# Nanobody mutations against a Brucella intermedia UbiC transcription regulator-associated domain

The nanobody covered a patch made up of a β-strand and a neighbouring loop rich in charged and aromatic residues. This surface belonged to the UbiC transcription regulator-associated domain-containing protein of Brucella intermedia.

Target sequence: MRRRLGLPEGEILVHMRAVHYGNGQPFQLEDRWVNLRASPELEKADFWQLNANEWLVRNAPYLRADLTFSAENANRRDARLLQTEPGQALLIMHRTTWNALGPITTARVAFQPGHLVSTEKAANRG

Starting nanobody: QVQLQESGGGLVQPGGSLRLSCAASGTISSSSILGWYRQAPGKERELVASIKNANYEMYAESVEGRFTISRDNVKNTLYLQMNSLKPEDTAMYYCRDITTDSWGQGTQVTVSS

Predicted complex (target, then binder):
């Protein structure tokens, strides 16, 4: 993860893991690395109520965000946390966010098998 | 206000293990985010790990894979299992209810040969 953020060795990163449930089933596994020096307010963030991207938009200014979608076969960890089988095709989203001081956070989000991500016109976005 | 009391610190050799406990004087909300912090001499206090529940945990990179945070809501107790300890882990360790901003008094962990 340091290479994705471009951070020198020794910068402090915090790794968050969250499993999000919908209709009683896990639909999203989020792994996020956070540079607390770049965004100290993330220490107190309750990502459980809001996904981390929404929290960042509302509470930590950023200049740039990159978004990459890819496909991966579920490894044993992904399968266990998403309650599926190893080798299932997963949609993976990577997102990295920067402010004026540098990279703030990078995330890998693994979606449950069969999950769809669609683009729609944004409304009421702050 | 709930009082927090750490225990389990001590002197240990490099590579050793310790388990820290943090007992609360009353009920801690299941929605509270609880954490362990540490402060080495001459350094700022830093987050080591935090937890809301089994589906929401954070770890500093320096301790990930070696330390495990857990909580027992029945006993109102927060734990930190510390394995593969290094001299760099030497610090005063503090328990915190991050949601209410309540702190314990700290317990010393010293990793030395």
């Amino acid at each position: 993860m340091r290479r994705r953020l471009g951070l020198p060795e020794g910068e402090i990163l915090v790794h968050m893991r969250a499993v999000h449930y919908g209709n009683g089933q896990p639909f999203q596994l989020e792994d996020r690395w956070v540079n607390l020096r770049a965004s100290p307010e993330l220490e107190k963030a309750d990502f459980w109520q809001l996904n981390a991207n929404e929290w960042l938009v509302r509470n930590a200014p950023y200049l740039r965000a990159d978004l990459t979608f890819s496909a991966e076969n579920a490894n044993r960890r992904d399968a266990r946390l998403l309650q599926t089988e190893p080798g299932q095709a997963l949609l993976i989203m990577h997102r990295t966010t920067w402010n004026a001081l540098g990279p703030i956070t990078t995330a890998r989000v693994a979606f449950q098998p069969g999950h769809l991500v669609s683009t729609e016109k944004a409304a009421n976005r702050g | 206000q709930v009082q927090l009391q750490e225990s389990g610190g001590g002197l240990v050799q490099p590579g050793g293990s310790l388990r820290l406990s943090c007992a609360a004087s009353g009920t801690i909300s299941s929605s509270s985010i609880l954490g362990w912090y540490r402060q080495a001499p001459g350094k700022e206090r830093e987050l080591v790990a935090s937890i809301k529940n089994a589906n929401y945990e954070m770890y500093a990179e320096s301790v990930e894979g070696r330390f495990t945070i857990s909580r027992d809501n029945v006993k109102n107790t927060l734990y930190l299992q510390m394995n593969s300890l290094k001299p760099e882990d030497t610090a005063m360790y503090y328990c915190r209810d991050i949601t209410t901003d309540s702190w314990g008094q700290g317990t010393q962990v010293t990793v030395s040969s």

Residues are numbered sequentially along each chain, without an antibody scheme. All structures and outcomes were computed rather than measured, with each effect judged by comparing predicted interfaces. Every design was made from, and compared with, the best one so far, called the incumbent.

## A54E+N55G

Both mutations fell in CDR2, where Ala54 made a backbone hydrogen bond to target Arg17. Binder Asn55 paired with the backbone of target Val19 and lay against Val19, Tyr21 and Trp48. The design ranked lower. Glu54 found no lasting partner, and Gly55 kept only the backbone bond. Either loss could have been responsible.

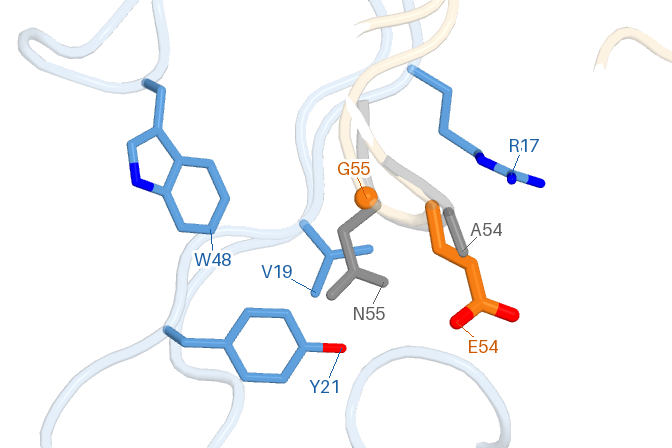
A54E+N55G beside target Arg17, Val19, Tyr21 and Trp48, with old side chains in gray, new ones in orange and target residues in blue. These views use one predicted model apiece and draw its polar contacts as dashes; a bond that most other predictions lack is treated as absent in the text.

## A54L

Leucine replaced binder Ala54, the backbone partner of target Arg17. Computed binding went down. The nanobody could not be placed reliably, so no contacts were available to explain the drop.

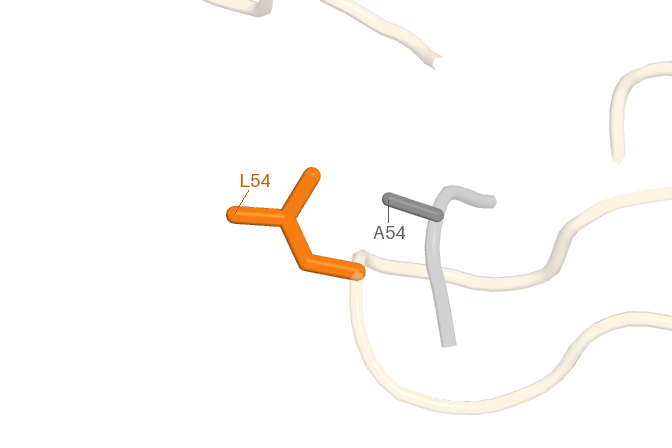
A54L, with no target residue near enough to draw.

## A54Y

The same alanine, bonded to target Arg17, became tyrosine. The ranking was essentially unchanged. The nanobody adopted another pose, in which Tyr54 had no stable contact, so this did not show that a ring fitted the original arrangement.

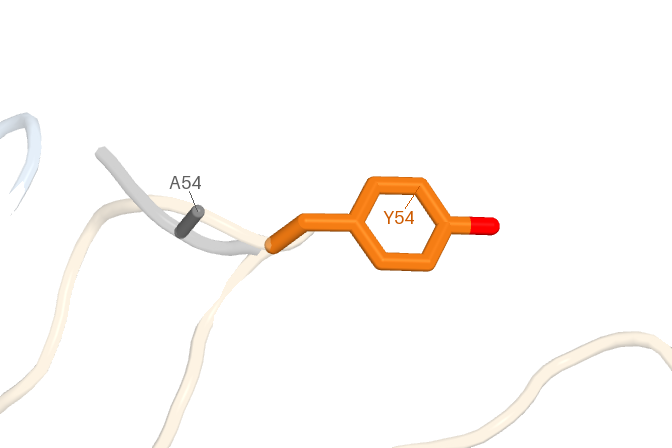
A54Y, with the old binder overlaid on the new pose and no target residue within drawing range.

## K52L+M58H

In CDR2, Lys52 formed a salt bridge with target Asp46 and leaned on Trp48, while binder Met58 sat among target Val14, Met16 and Phe47. With both replaced, the design came out far behind in the prediction. No dependable pose emerged. Removing a charge pair and putting a polar ring on a hydrophobic patch were both plausible costs.

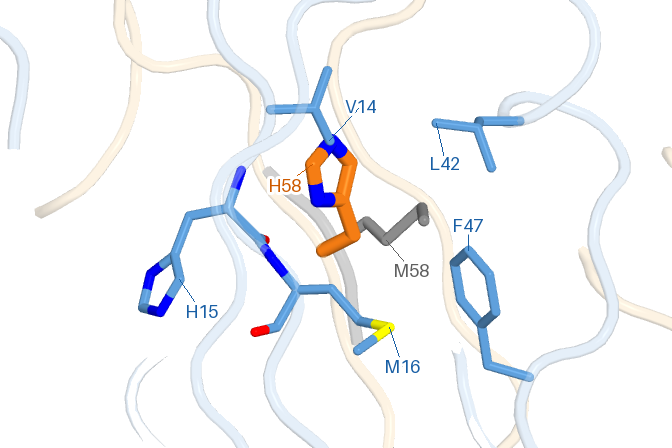
M58H laid onto the earlier pose, beside target Val14, His15, Met16, Leu42 and Phe47.

## A54S+Y59P

This design changed two CDR2 residues with backbone bonds to the target strand: Ala54, bonded to Arg17, and Tyr59, bonded to His15. Computed binding fell sharply, and the pose was uncertain. Proline lacks an amide hydrogen and suits strands poorly, so it may have disrupted the pairing, although its effect was not separated from the serine's.

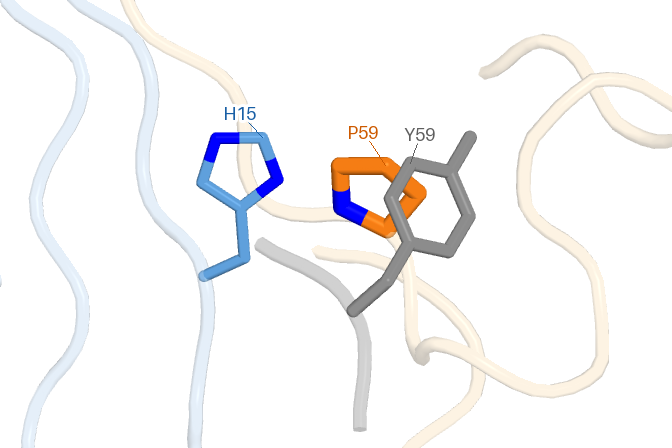
Y59P beside target His15.

## S31R+K52A

CDR1 Ser31, which had no steady contact, became arginine, and binder Lys52, the partner of target Asp46 and Trp48, became alanine. The design was predicted to bind more tightly and became the incumbent.

Arg31 took over both the salt bridge and the tryptophan contact, while the new alanine only grazed target Phe47. Binder Ile33 gained contact with target Lys44, Asn53 with target Trp48, and Tyr56 with the backbone of target Ala52. Binder Asn55 let go of Val19, and Met58 of Phe47. Arginine's flat, charged tip probably suited an acid next to an aromatic ring, though removing the lysine may also have helped.

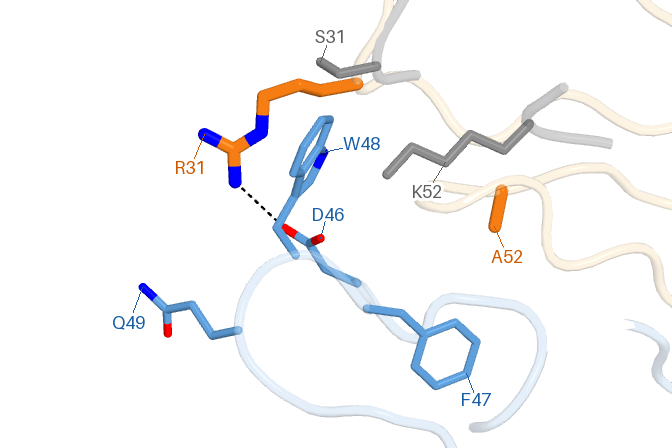
S31R+K52A with target Asp46, Phe47, Trp48 and Gln49.

## Y56S

Serine replaced CDR2 Tyr56, which nestled among target Met16, Ala18, His20, Glu30, Phe47 and Ala52, hydrogen bonding to Glu30 and the Ala52 backbone. This design ranked lower. In a different pose, Ser56 merely brushed target Tyr21 and Leu50. Serine was probably too short to fill the tyrosine's pocket or reach its polar partners.

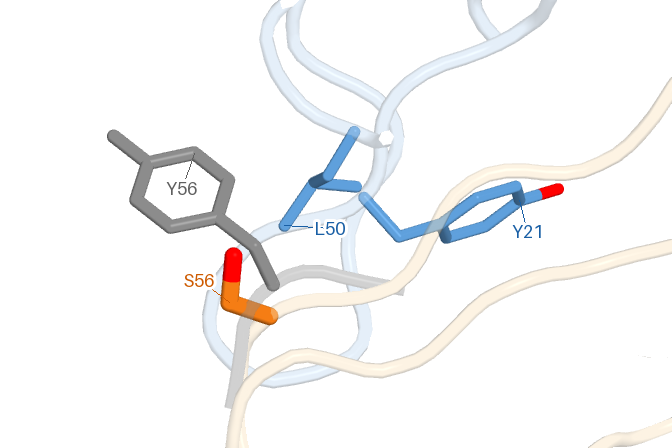
Y56S near target Tyr21 and Leu50, with the old binder overlaid on the new pose.

## S30D

CDR1 Ser30, in faint contact with target Trp48, became aspartate. Computed binding held about level, and the mutation was not kept. Asp30 rested more fully against the tryptophan, apparently for no net benefit.

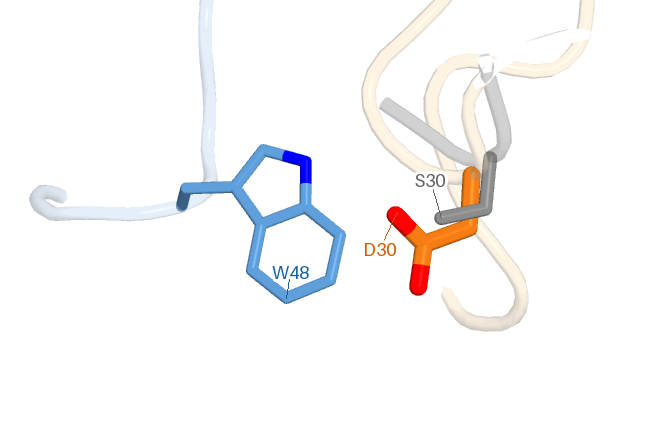
S30D beside target Trp48.

## Y56E+E57Q

Glutamate replaced the pocket-filling binder Tyr56. Glutamine replaced its neighbour Glu57, which held target Arg17 by a backbone bond and a salt bridge. The design came out roughly even in the prediction, and the incumbent stayed. The nanobody sat differently, with Glu56 skimming target Tyr21 and Gln57 pairing with that residue's backbone. The new arrangement may have offset the losses, but these sparse contacts did not explain the tie.

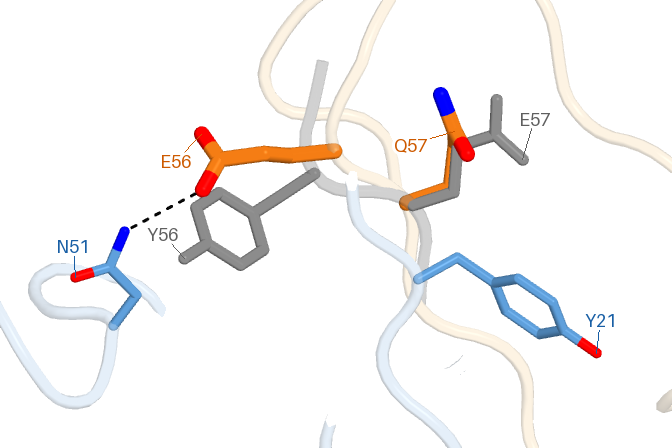
Y56E+E57Q near target Tyr21 and Asn51, with the old binder overlaid on the new pose.

## R31S+I33T

Two CDR1 side chains were shortened: Arg31, which engaged target Asp46 and Trp48, and Ile33, which touched target Lys44. The design was predicted to bind far more weakly. Neither replacement held a contact, and the pose shifted, separating binder Asn53, Tyr56 and Met58 from target Trp48, Phe47 and Leu42, respectively. CDR1 had apparently helped to hold CDR2 against the target loop.

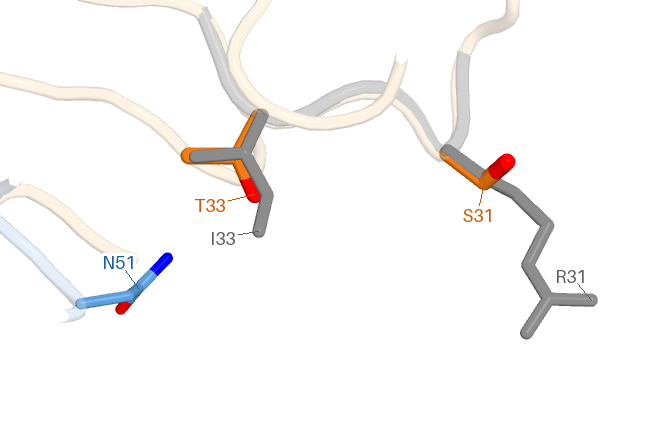
R31S+I33T near target Asn51, with the old binder overlaid on the new pose.

## R31G+Y56V

Binder Arg31, paired with target Asp46, became glycine, and Tyr56 in the pocket became valine. Computed binding dropped steeply. Gly31 made no lasting contact, and Val56 reached only target Met16 and Ala18. In the shifted pose, binder Met58 regained target Phe47, but Ile33 and Asn53 lost their packing against the loop. Both truncations could have contributed.

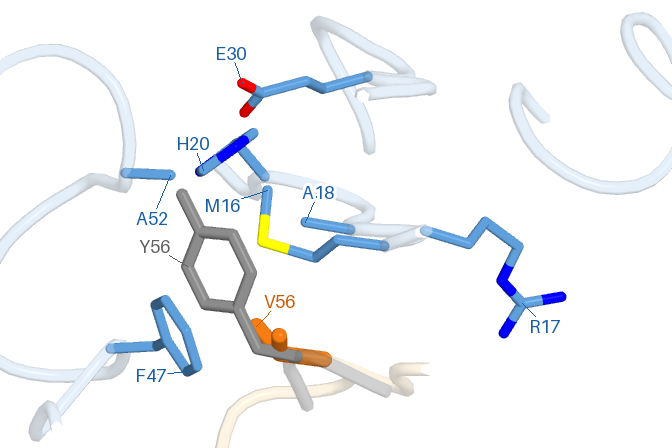
Y56V among target Met16, Arg17, Ala18, His20, Glu30, Phe47 and Ala52.

## Y59Q

Glutamine replaced CDR2 Tyr59, the backbone partner of target His15. The design came out behind in the prediction. That backbone bond survived, and binder Asn55 recovered target Val19, but Tyr56 lost target Ala52 and framework Glu61 lost its packing against target Arg2. The tyrosine may therefore have helped indirectly, by positioning its neighbours.

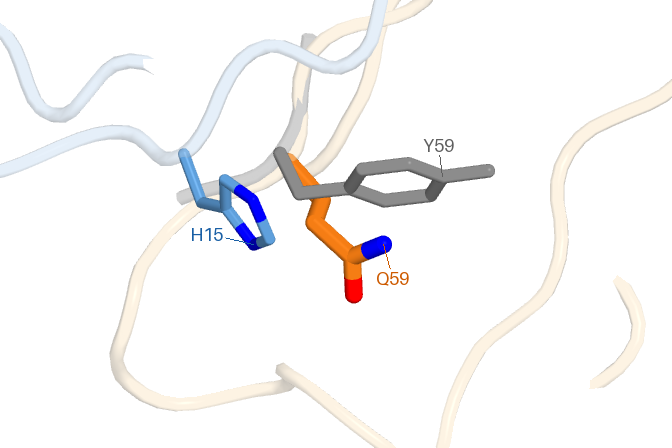
Y59Q beside target His15.

## S30R+A54G

Binder Ser30, lightly touching target Trp48, became arginine, and Ala54, by now without a steady contact, became glycine. The design ranked higher, and both mutations were carried forward. Arg30 only grazed Trp48, as Gly54 did target Ala18, so contacts offered little explanation. Glycine may have eased the CDR2 turn, or the added charge may have suited the loop's acidic residues.

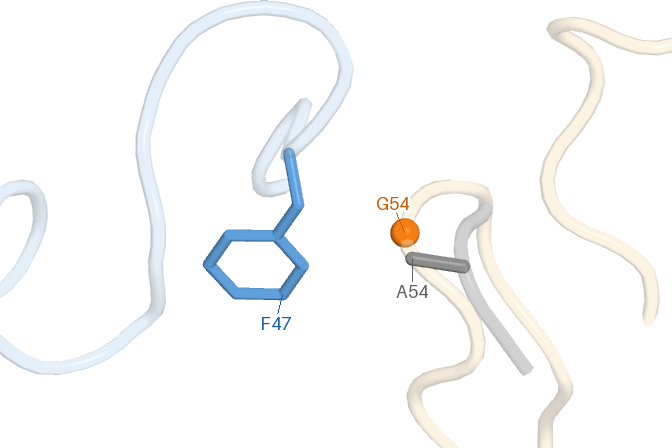
A54G near target Phe47.

## R31V+N53V

Valines replaced binder Arg31, the partner of target Asp46 and Trp48, and CDR2 Asn53. The asparagine hydrogen bonded to Asp46 and to the backbone of target Phe47 and Trp48, and also lay against those two residues. The design ranked much lower. The pose shifted, leaving Val31 against Trp48 and Val53 without a stable partner. Valine's side chain could supply neither a salt bridge nor hydrogen bonds, a likely source of the loss.

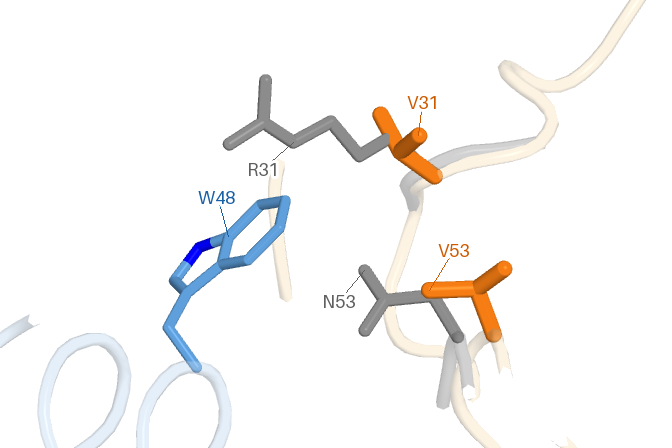
R31V+N53V near target Trp48, with the old binder overlaid on the new pose.

## N53S

Binder Asn53, with its hydrogen bonds to target Asp46 and the Phe47 and Trp48 backbone, became serine. Computed binding went up, making this the incumbent. Ser53 kept those bonds and the Trp48 contact but no longer rested on Phe47, while binder Arg30 settled against Trp48. A smaller polar side chain probably satisfied the same partners with less crowding.

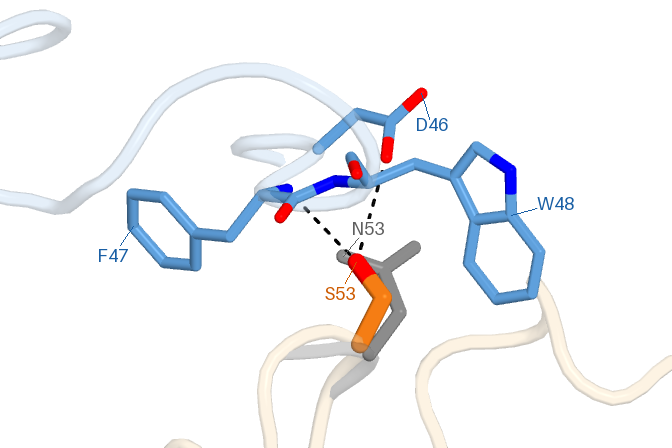
N53S with target Asp46, Phe47 and Trp48.

## R31S

Binder Arg31, still engaging target Asp46 and Trp48, reverted to serine. The prediction put this design far behind. Ser31 held no contact, and the nanobody took a different pose. This single mutation isolated the arginine's importance, which probably came from anchoring the target loop once Lys52 was gone.

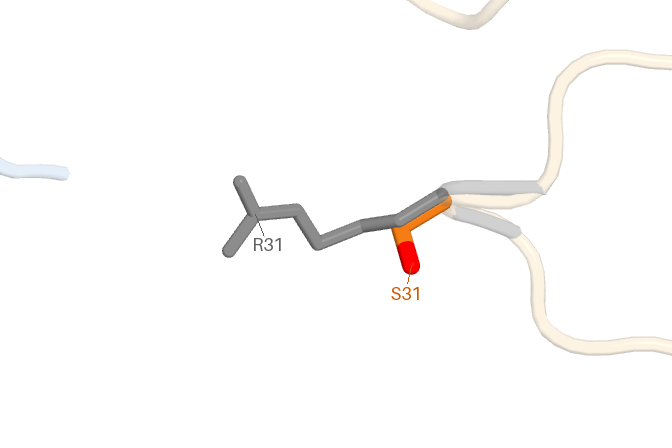
R31S, with the old binder overlaid on the new pose and no target residue near enough to draw.

## S53M+Y56R

Methionine replaced binder Ser53, which hydrogen bonded to the target loop. Arginine replaced Tyr56, whose pocket contacts now included target Asn51. The design was predicted to bind more weakly. In a changed pose, Met53 had no steady partner and Arg56 just reached target Tyr21 and Phe27. The lost hydroxyl bonds, the vacated pocket or both may have been the cause.

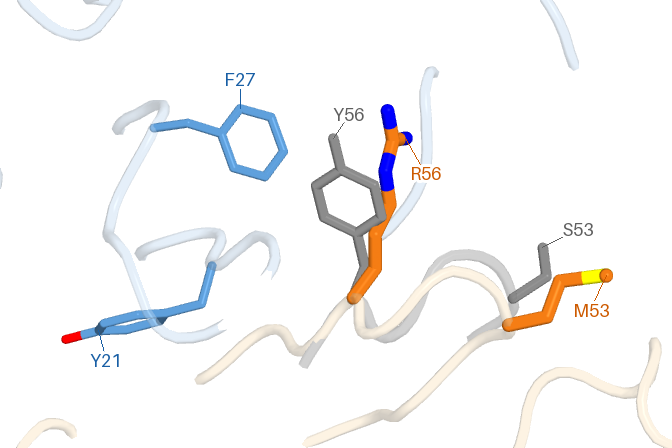
S53M+Y56R near target Tyr21 and Phe27, with the old binder overlaid on the new pose.

## S53L+M58W

Binder Ser53, bonded to target Asp46 and the loop backbone, became leucine. Binder Met58, lying on target Val14, Met16 and Leu42, became tryptophan. Computed binding went down by a wide margin. With no trustworthy pose, crowding by either larger side chain and loss of the serine's bonds remained only possible explanations.

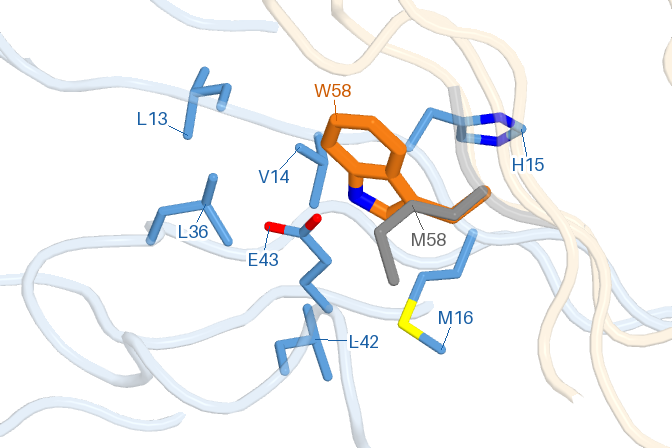
M58W laid onto the earlier pose, near target residues including Val14, Met16, Leu42 and Glu43.

## R31M+Y56N

Methionine replaced binder Arg31 at target Asp46 and Trp48, and asparagine replaced Tyr56 in the pocket. The design ranked far lower. The nanobody sat differently, with no lasting contact from Met31 and only glancing ones from Asn56 to target Tyr21, Gly22 and Phe27. Length without charge seemed a poor substitute for arginine, though the loss of the ring confounded that reading.

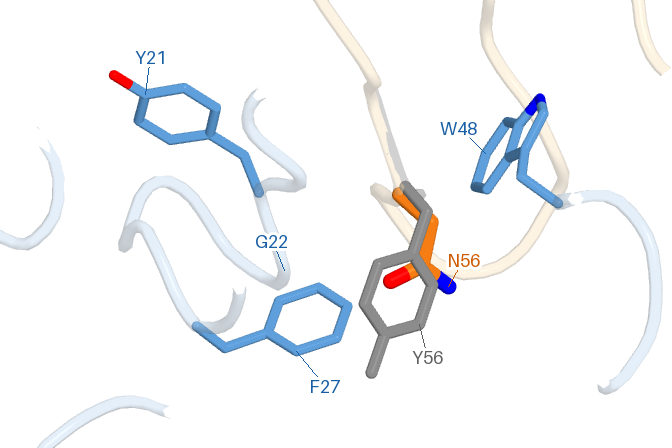
Y56N near target Tyr21, Gly22, Phe27 and Trp48, with the old binder overlaid on the new pose.

## S30R+S31R+K52A+N53S+A54G

The best design overall was the incumbent established by N53S, which also carried S31R+K52A and S30R+A54G. It ranked far higher than the starting nanobody, and its interface was predicted with confidence.

Final sequence: QVQLQESGGGLVQPGGSLRLSCAASGTISRRSILGWYRQAPGKERELVASIASGNYEMYAESVEGRFTISRDNVKNTLYLQMNSLKPEDTAMYYCRDITTDSWGQGTQVTVSS

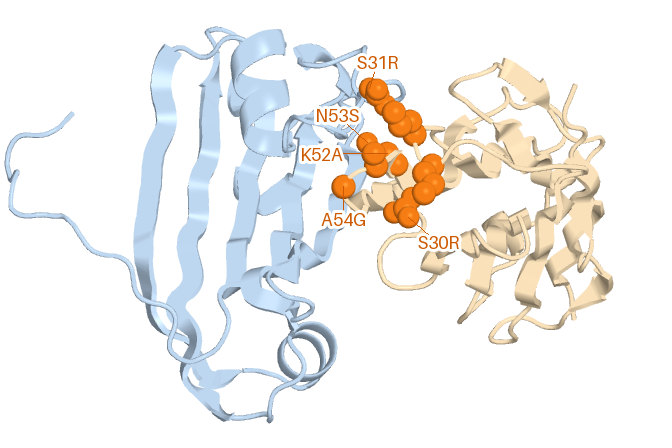
The final complex, with the target in pale blue, the binder in pale orange and side chains that differ from the start as orange spheres.

## What the target wanted from a binder

At the target loop, the predictions favored arginine at binder position 31, pairing with Asp46 and lying against Trp48. They also favored a small hydrogen-bonding residue at 53, with serine ahead of asparagine. Binder Ala52, Arg30 and Gly54 arrived in paired mutations, so their individual value remained unresolved.

Along the target strand, the favored binder used the backbones of Glu57 and Tyr59 to pair with Arg17 and His15. Tyr56 filled the adjacent pocket and bonded to target Glu30, while Met58 covered the hydrophobic patch at target Val14, Met16 and Leu42. Contacts never tested by mutation included binder Glu61 with target Arg2, and binder Tyr37 and Arg96 with target Glu43.

The predictions argued against removing binder Arg31, and against leucine at 54 or glutamine at 59. Designs lacking Tyr56 ranked lower, apart from a tie in another pose. Hydrophobic residues at 53, rings at 58 and proline at 59 also looked best avoided, although each was seen only alongside a second mutation.